# Side-chain replacements in a nanobody against an HxsD-like protein

The target is an HxsD-like protein from Negativicutes, possibly a single domain of it, and the binder is a 116-residue nanobody.

Target sequence: MNDSRDVKKSIMREYPQLLYPRSVIEQAVSDYAHICRIDLQTGPQVTICRFYDSRAPLQLTVQEFSNYLIELINKRGTSCLS

Starting nanobody: QVQLQESGGGLVQAGGSLRLSCVASGRTVSKLIMVWFRQAPGKERKFVAAIGSRTIVYAESVKGRFTISRDNAKNTVHLQMNSLKPEDTAVYYCHSLDRARKADYWGKGTQVTVSS

Modelled complex:
Amino acid sequence: MNDSRDVKKSIMREYPQLLYPRSVIEQAVSDYAHICRIDLQTGPQVTICRFYDSRAPLQLTVQEFSNYLIELINKRGTSCLS
Amino acid sequence: QVQLQESGGGLVQAGGSLRLSCVASGRTVSKLIMVWFRQAPGKERKFVAAIGSRTIVYAESVKGRFTISRDNAKNTVHLQMNSLKPEDTAVYYCHSLDRARKADYWGKGTQVTVSS
Repeated sequence: MNDSRDVKKSIMREYPQLLYPRSVIEQAVSDYAHICRIDLQTGPQVTICRFYDSRAPLQLTVQEFSNYLIELINKRGTSCLS
Repeated sequence: QVQLQESGGGLVQAGGSLRLSCVASGRTVSKLIMVWFRQAPGKERKFVAAIGSRTIVYAESVKGRFTISRDNAKNTVHLQMNSLKPEDTAVYYCHSLDRARKADYWGKGTQVTVSS
């Protein structure tokens, strides 16, 4: 159980679509579903993620999610060379 | 089957130190987000510290006094507790979140008692 104040807090991060493909972000959101709720808004040049109701401290969850996006991008870059 | 077991609790005088350990079995700790919680008598369980793959976060009340760390060779997460205060008295629980398996695991807790 997190601090009661964390239930009402959220963190927003912007991910430039040139660097973070939407499909990668969608995969990461799905992979984190049991850890954190994440709402997506897609604009013309960025995808905005709002993180809330995290089972881990929210700041840690957001940073681990961002690191995970980079891992997913690296895996796709390696596997797409055929 | 994943299991977490805490150790290292005990009785210590204010100003002293204790080192808690949480040993995992059935899962590599580097694959987990590991969280320490504590629960004082009659109080809600509260966050203390957490460690992920590259991120560490502390509750404000323990910053500068407690250090969380991970020893992958022993599959263990530690909580080094320095400058202990009577208000640190609680049962300390190790908790983990497993993104890949979509599961969480809890230890049974270890008692820390800080006398004045």

The site spans target helical residues S30 to I35 and parts of Q59 to E71, plus loop residues R55, A56 and P57. Numbering is sequential along each chain, with no antibody scheme. All structures and binding effects here are computed, not measured. Each step modifies the working design, the best one so far.

## Step 1: D98L

Q: What does D98L in CDR3 do?

A: It brings a large predicted loss and is dropped. Binder D98 makes a backbone hydrogen bond to target H34, but with leucine the nanobody cannot be placed reliably. Aspartate may help shape the loop.

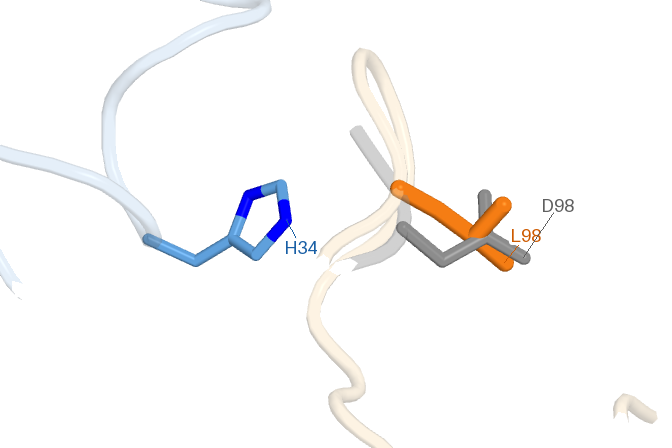
Binder D98L beside target H34, with the old side chain gray, the new one orange and target residues blue. Here and below, any dashes link polar atoms that lie close in one sampled model; the text goes by what most predictions agree on, which may be fewer bonds.

## Step 2: I51H and L97H

Q: How do I51H in CDR2 and L97H in CDR3 fare together?

A: The pair is predicted to bind far worse and is discarded. Binder I51 only grazes target L60, whereas binder L97 rests against target I35, R55 and A56. No dependable complex emerges. Polar histidine may suit that largely nonpolar patch poorly, though either replacement could be responsible.

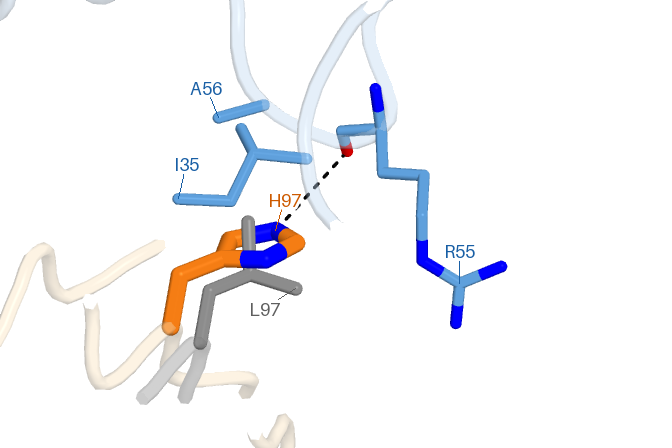
Binder L97H with target I35, R55 and A56.

## Step 3: V35L

Q: What follows from V35L in CDR1?

A: Predicted affinity rises, and this becomes the working design. Binder V35 has no steady contact, while the longer leucine reaches target A56, plausibly filling a gap. Binder I33 also gains contact with target E64, although binder T55 loses its hydrogen bonds to that glutamate.

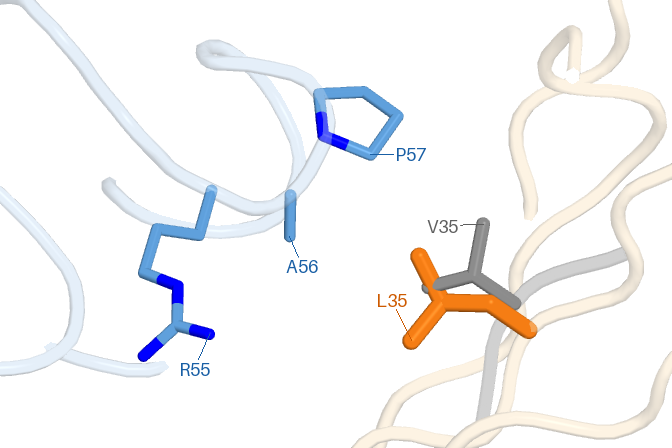
Binder V35L with target R55, A56 and P57.

## Step 4: R99Y

Q: What happens with R99Y in CDR3?

A: The design is far less likely to bind, by the model, so arginine stays. Binder R99 lies against target D31, Y32 and Y68 and hydrogen-bonds to Y68. Tyrosine touches target Y32, I35 and Y68 without that bond, and binder K102 loses its bond to the backbone of target S30. Arginine's flexible, charged tip probably fits better here.

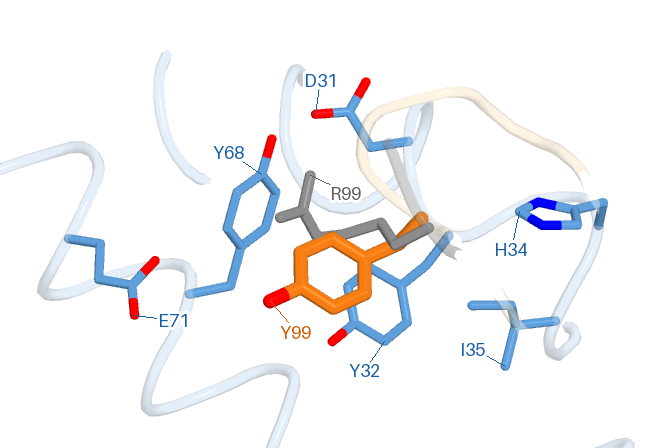
Binder R99Y with target D31, Y32, I35 and Y68.

## Step 5: D104Y

Q: How does D104Y in CDR3 affect binding?

A: Predicted affinity falls sharply, and aspartate is retained. The salt bridge from binder D104 to target R55 gives way to a hydrogen bond and packing, probably a poor exchange for paired charges. Binder R99 gains a salt bridge to target E71 but loses its bond to target Y68 and its contact with D31.

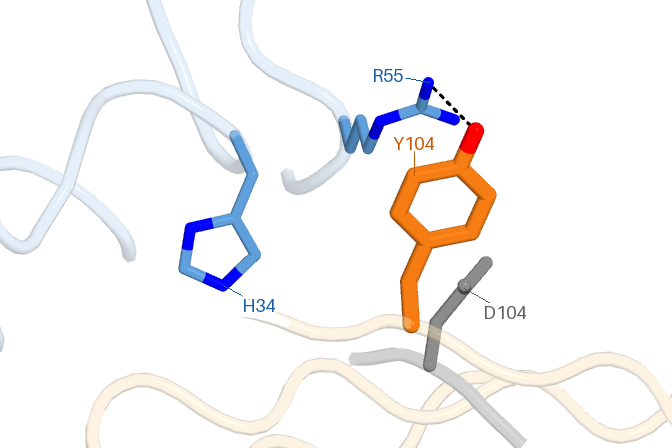
Binder D104Y with target H34 and R55.

## Step 6: D98T and A103T

Q: What comes of D98T with A103T in CDR3?

A: The result is a predicted loss, and neither is kept. Binder T98 only brushes target H34 and I35, lacking aspartate's backbone bond, while binder position 103 remains marginal. Binder A100 gains a backbone bond to target D31, but binder R99 and K102 lose their hydrogen bonds, suggesting a shifted loop.

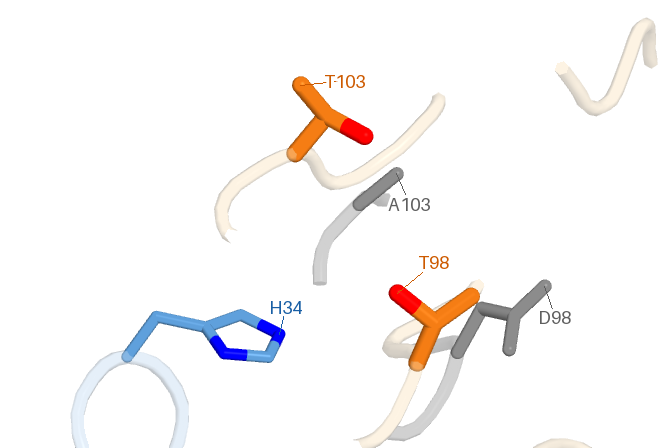
Binder D98T and A103T beside target H34.

## Step 7: G52N and S53D

Q: What do G52N and S53D do in CDR2?

A: They are predicted to bind much more weakly and are set aside. Binder G52 skims target L60 and E64, and binder S53 hydrogen-bonds to target E64 and N67. The variant's placement is uncertain. Asparagine could crowd the turn, or aspartate could repel target E64.

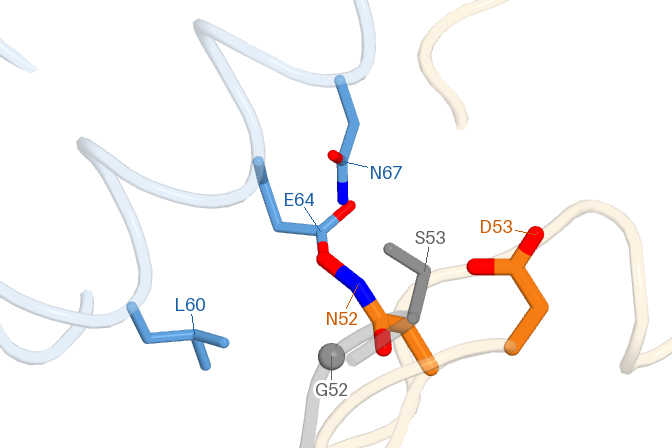
Binder G52N and S53D with target L60, E64 and N67.

## Step 8: L97Y and K102S

Q: How does CDR3 respond to L97Y and K102S?

A: A large predicted loss leaves the working design unchanged. Binder L97 contacts target I35, R55 and A56, while binder K102 lies along target H34 and bonds to the S30 backbone. The model finds no trustworthy arrangement afterward. Tyrosine may be too bulky, serine too short, or both.

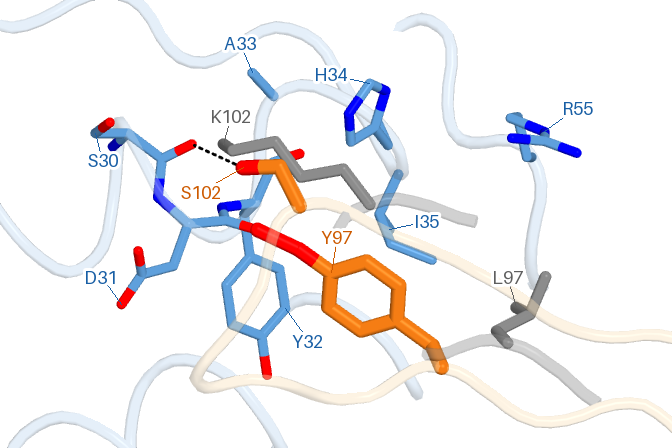
Binder L97Y and K102S with target S30, H34, I35 and R55.

## Step 9: R54N

Q: What is the effect of R54N in CDR2?

A: It is predicted to bind worse, so arginine remains. Both residues make only glancing contact with target E64 and N67, which explains little. Elsewhere, binder T55 loses contact with target Q63, and binder K102 loses its bond to target S30.

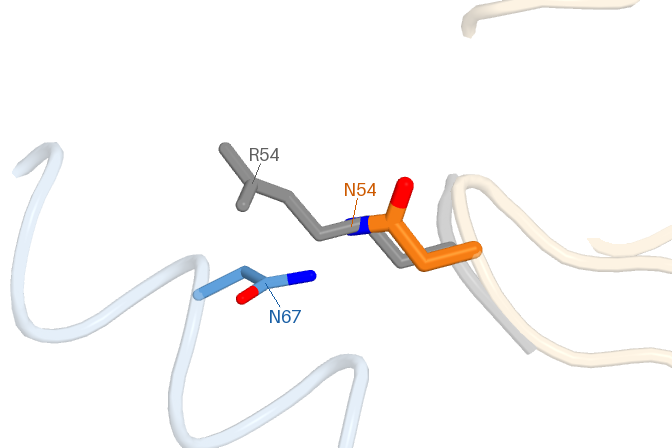
Binder R54N beside target N67.

## Step 10: A50S and S53K

Q: Where do A50S and S53K in CDR2 lead?

A: To a predicted gain, and both join L35 in the working design. Binder position 50 touches target P57 either way. Binder K53 gives up serine's side-chain bonds to target E64 and N67, keeps the backbone bond to E64 and forms a salt bridge with target E71. Binder T55 also regains its bonds to E64. Charge pairing plausibly helps, but neither replacement is tested alone.

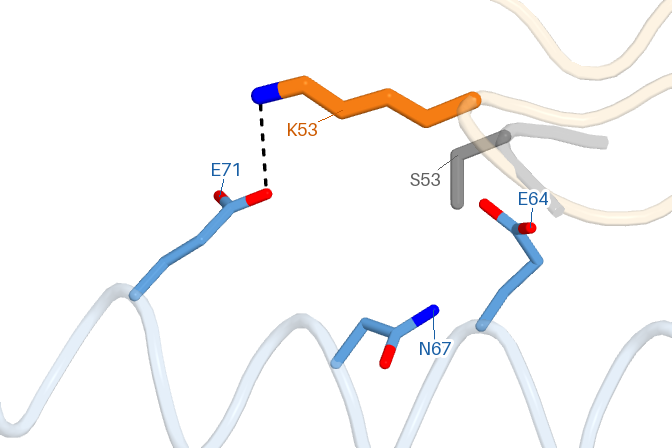
Binder S53K with target E64, N67 and E71.

## Step 11: G52H and K53S

Q: What results from G52H with K53S?

A: Predicted affinity falls steeply, and both are rejected. Binder H52 presses against target L60 and E64, but the salt bridge to target E71 disappears, as do the backbone bonds from binder positions 53 and 54 to E64. The ring may displace CDR2, adding to the cost of removing lysine.

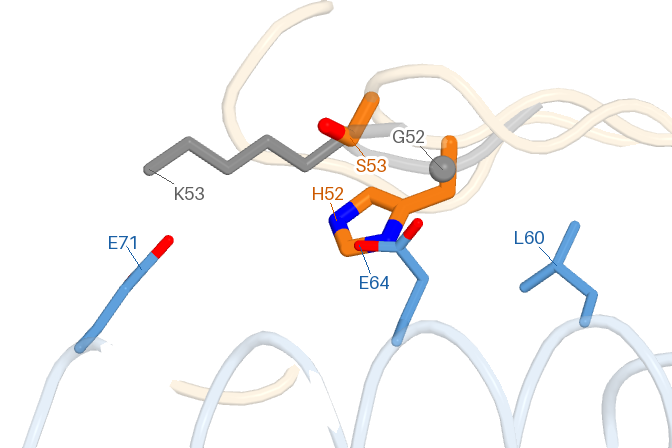
Binder G52H and K53S with target L60, E64 and E71.

## Step 12: S50A and K102D

Q: How do S50A and K102D perform?

A: By the model, this variant is much less likely to bind, and it is dropped. Binder position 50 still touches target P57. Binder D102 stays against target H34 and gains a salt bridge to target R55, but loses the S30 bond. Aspartate is poorly suited to a backbone carbonyl, lysine's likely partner, which may explain the outcome.

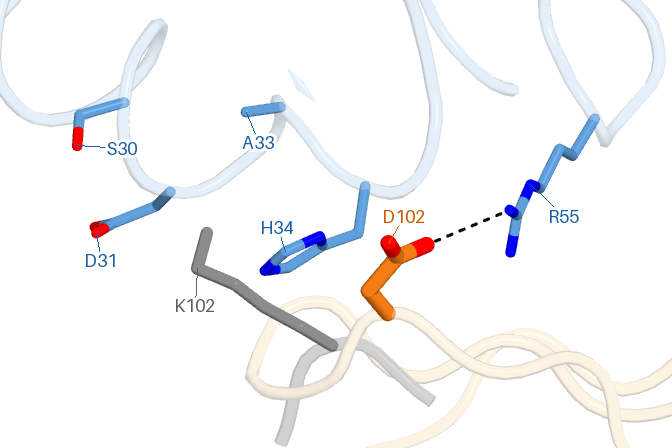
Binder K102D with target S30, H34 and R55.

## Step 13: V57F

Q: What does V57F in CDR2 change?

A: The design is predicted to bind far more weakly, so valine stays. Binder V57 meets target P57 and L60, and phenylalanine adds target Q59. The contacts do not explain the loss, though the ring may be too large.

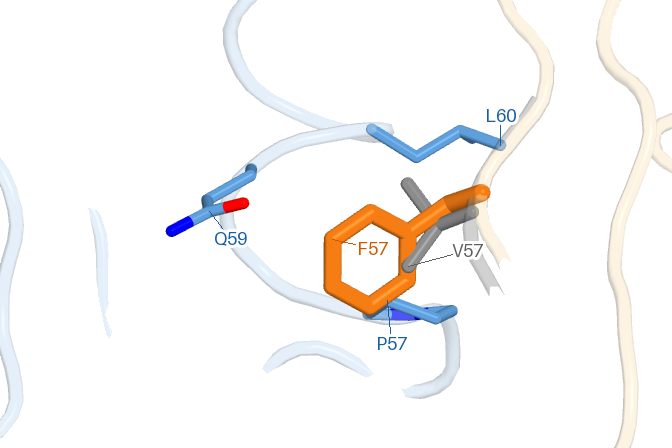
Binder V57F with target P57, Q59 and L60.

## Step 14: L35M and R54K

Q: What do L35M in CDR1 and R54K in CDR2 do together?

A: Predicted binding is about the same, and the working design stands. Binder M35 still reaches target A56, and binder K54 preserves arginine's backbone bond to target E64 and contact with N67. Similar chemistry seems to do similar work.

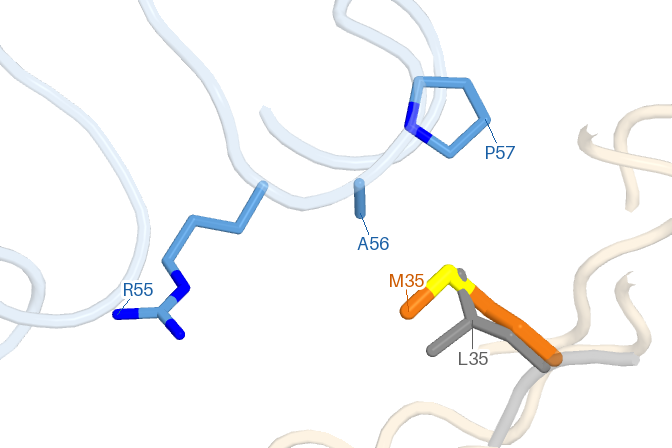
Binder L35M with target R55, A56 and P57.

## Step 15: R99L and A103Q

Q: What follows from R99L and A103Q in CDR3?

A: Predicted affinity falls, and neither is adopted. Binder L99 retains contact with target D31, Y32, I35 and Y68 but cannot hydrogen-bond to Y68. Binder Q103 keeps alanine's backbone bond to target H34. As in step 4, the missing Y68 bond is a plausible cause, although glutamine may contribute.

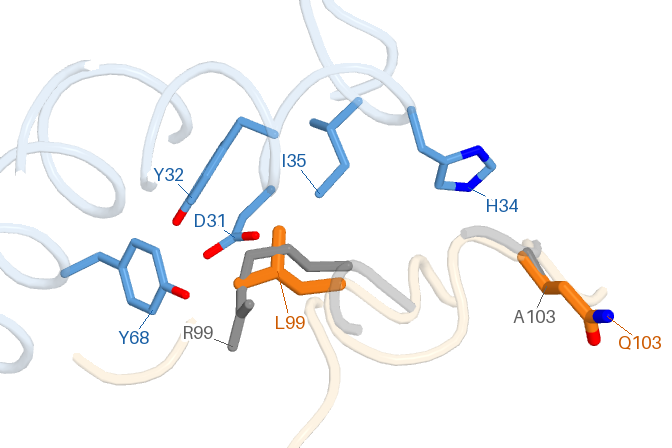
Binder R99L and A103Q with target D31, Y32, H34, I35 and Y68.

## Step 16: I51L and R54W

Q: How do I51L and R54W in CDR2 fare?

A: The pair is predicted to bind more tightly and enters the working design. Binder position 51 still only grazes target L60. Binder W54 keeps the backbone bond to target E64 and spreads across E64, N67, Y68 and E71, where arginine lay against N67 alone. Binder D104 gains a hydrogen bond to target H34. The broad ring probably helps, though its effect is not isolated.

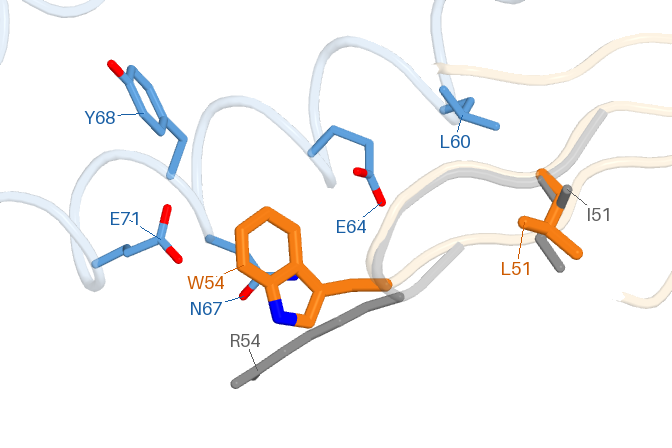
Binder R54W and I51L with target L60, E64, N67, Y68 and E71.

## The resulting design

The best design carries V35L, A50S, I51L, S53K and R54W. It is predicted to bind far better than the start, with a confidently modelled interface.

Final nanobody: QVQLQESGGGLVQAGGSLRLSCVASGRTVSKLIMLWFRQAPGKERKFVASLGKWTIVYAESVKGRFTISRDNAKNTVHLQMNSLKPEDTAVYYCHSLDRARKADYWGKGTQVTVSS

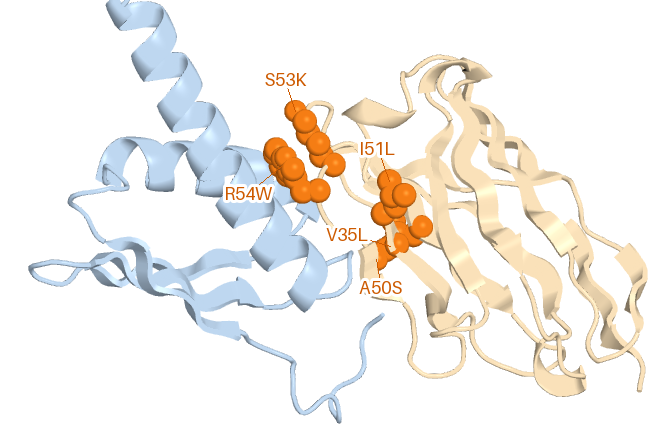
The whole final complex, with the target pale blue, the binder pale orange and side chains that differ from the start as orange spheres.

## What this target wants

Along the target helix bearing E64 and E71, the predictions favor lysine at binder 53 for charge pairing, tryptophan at 54 for broad contact and threonine at 55 for hydrogen bonds. Around target A56, P57 and L60, they favor moderate nonpolar side chains: binder I33, L97, V57 and leucine or perhaps methionine at 35, alongside framework F47.

In CDR3, they favor the original polar residues: binder R99 for target Y68, K102 for target S30, D104 for target R55 and D98 near target H34.

The predictions argue against aromatic rings at binder 57, 99 and 104. Enlarging binder G52, replacing L97 or placing acids at 53 or 102 also looks unfavorable, although that evidence comes only from paired replacements.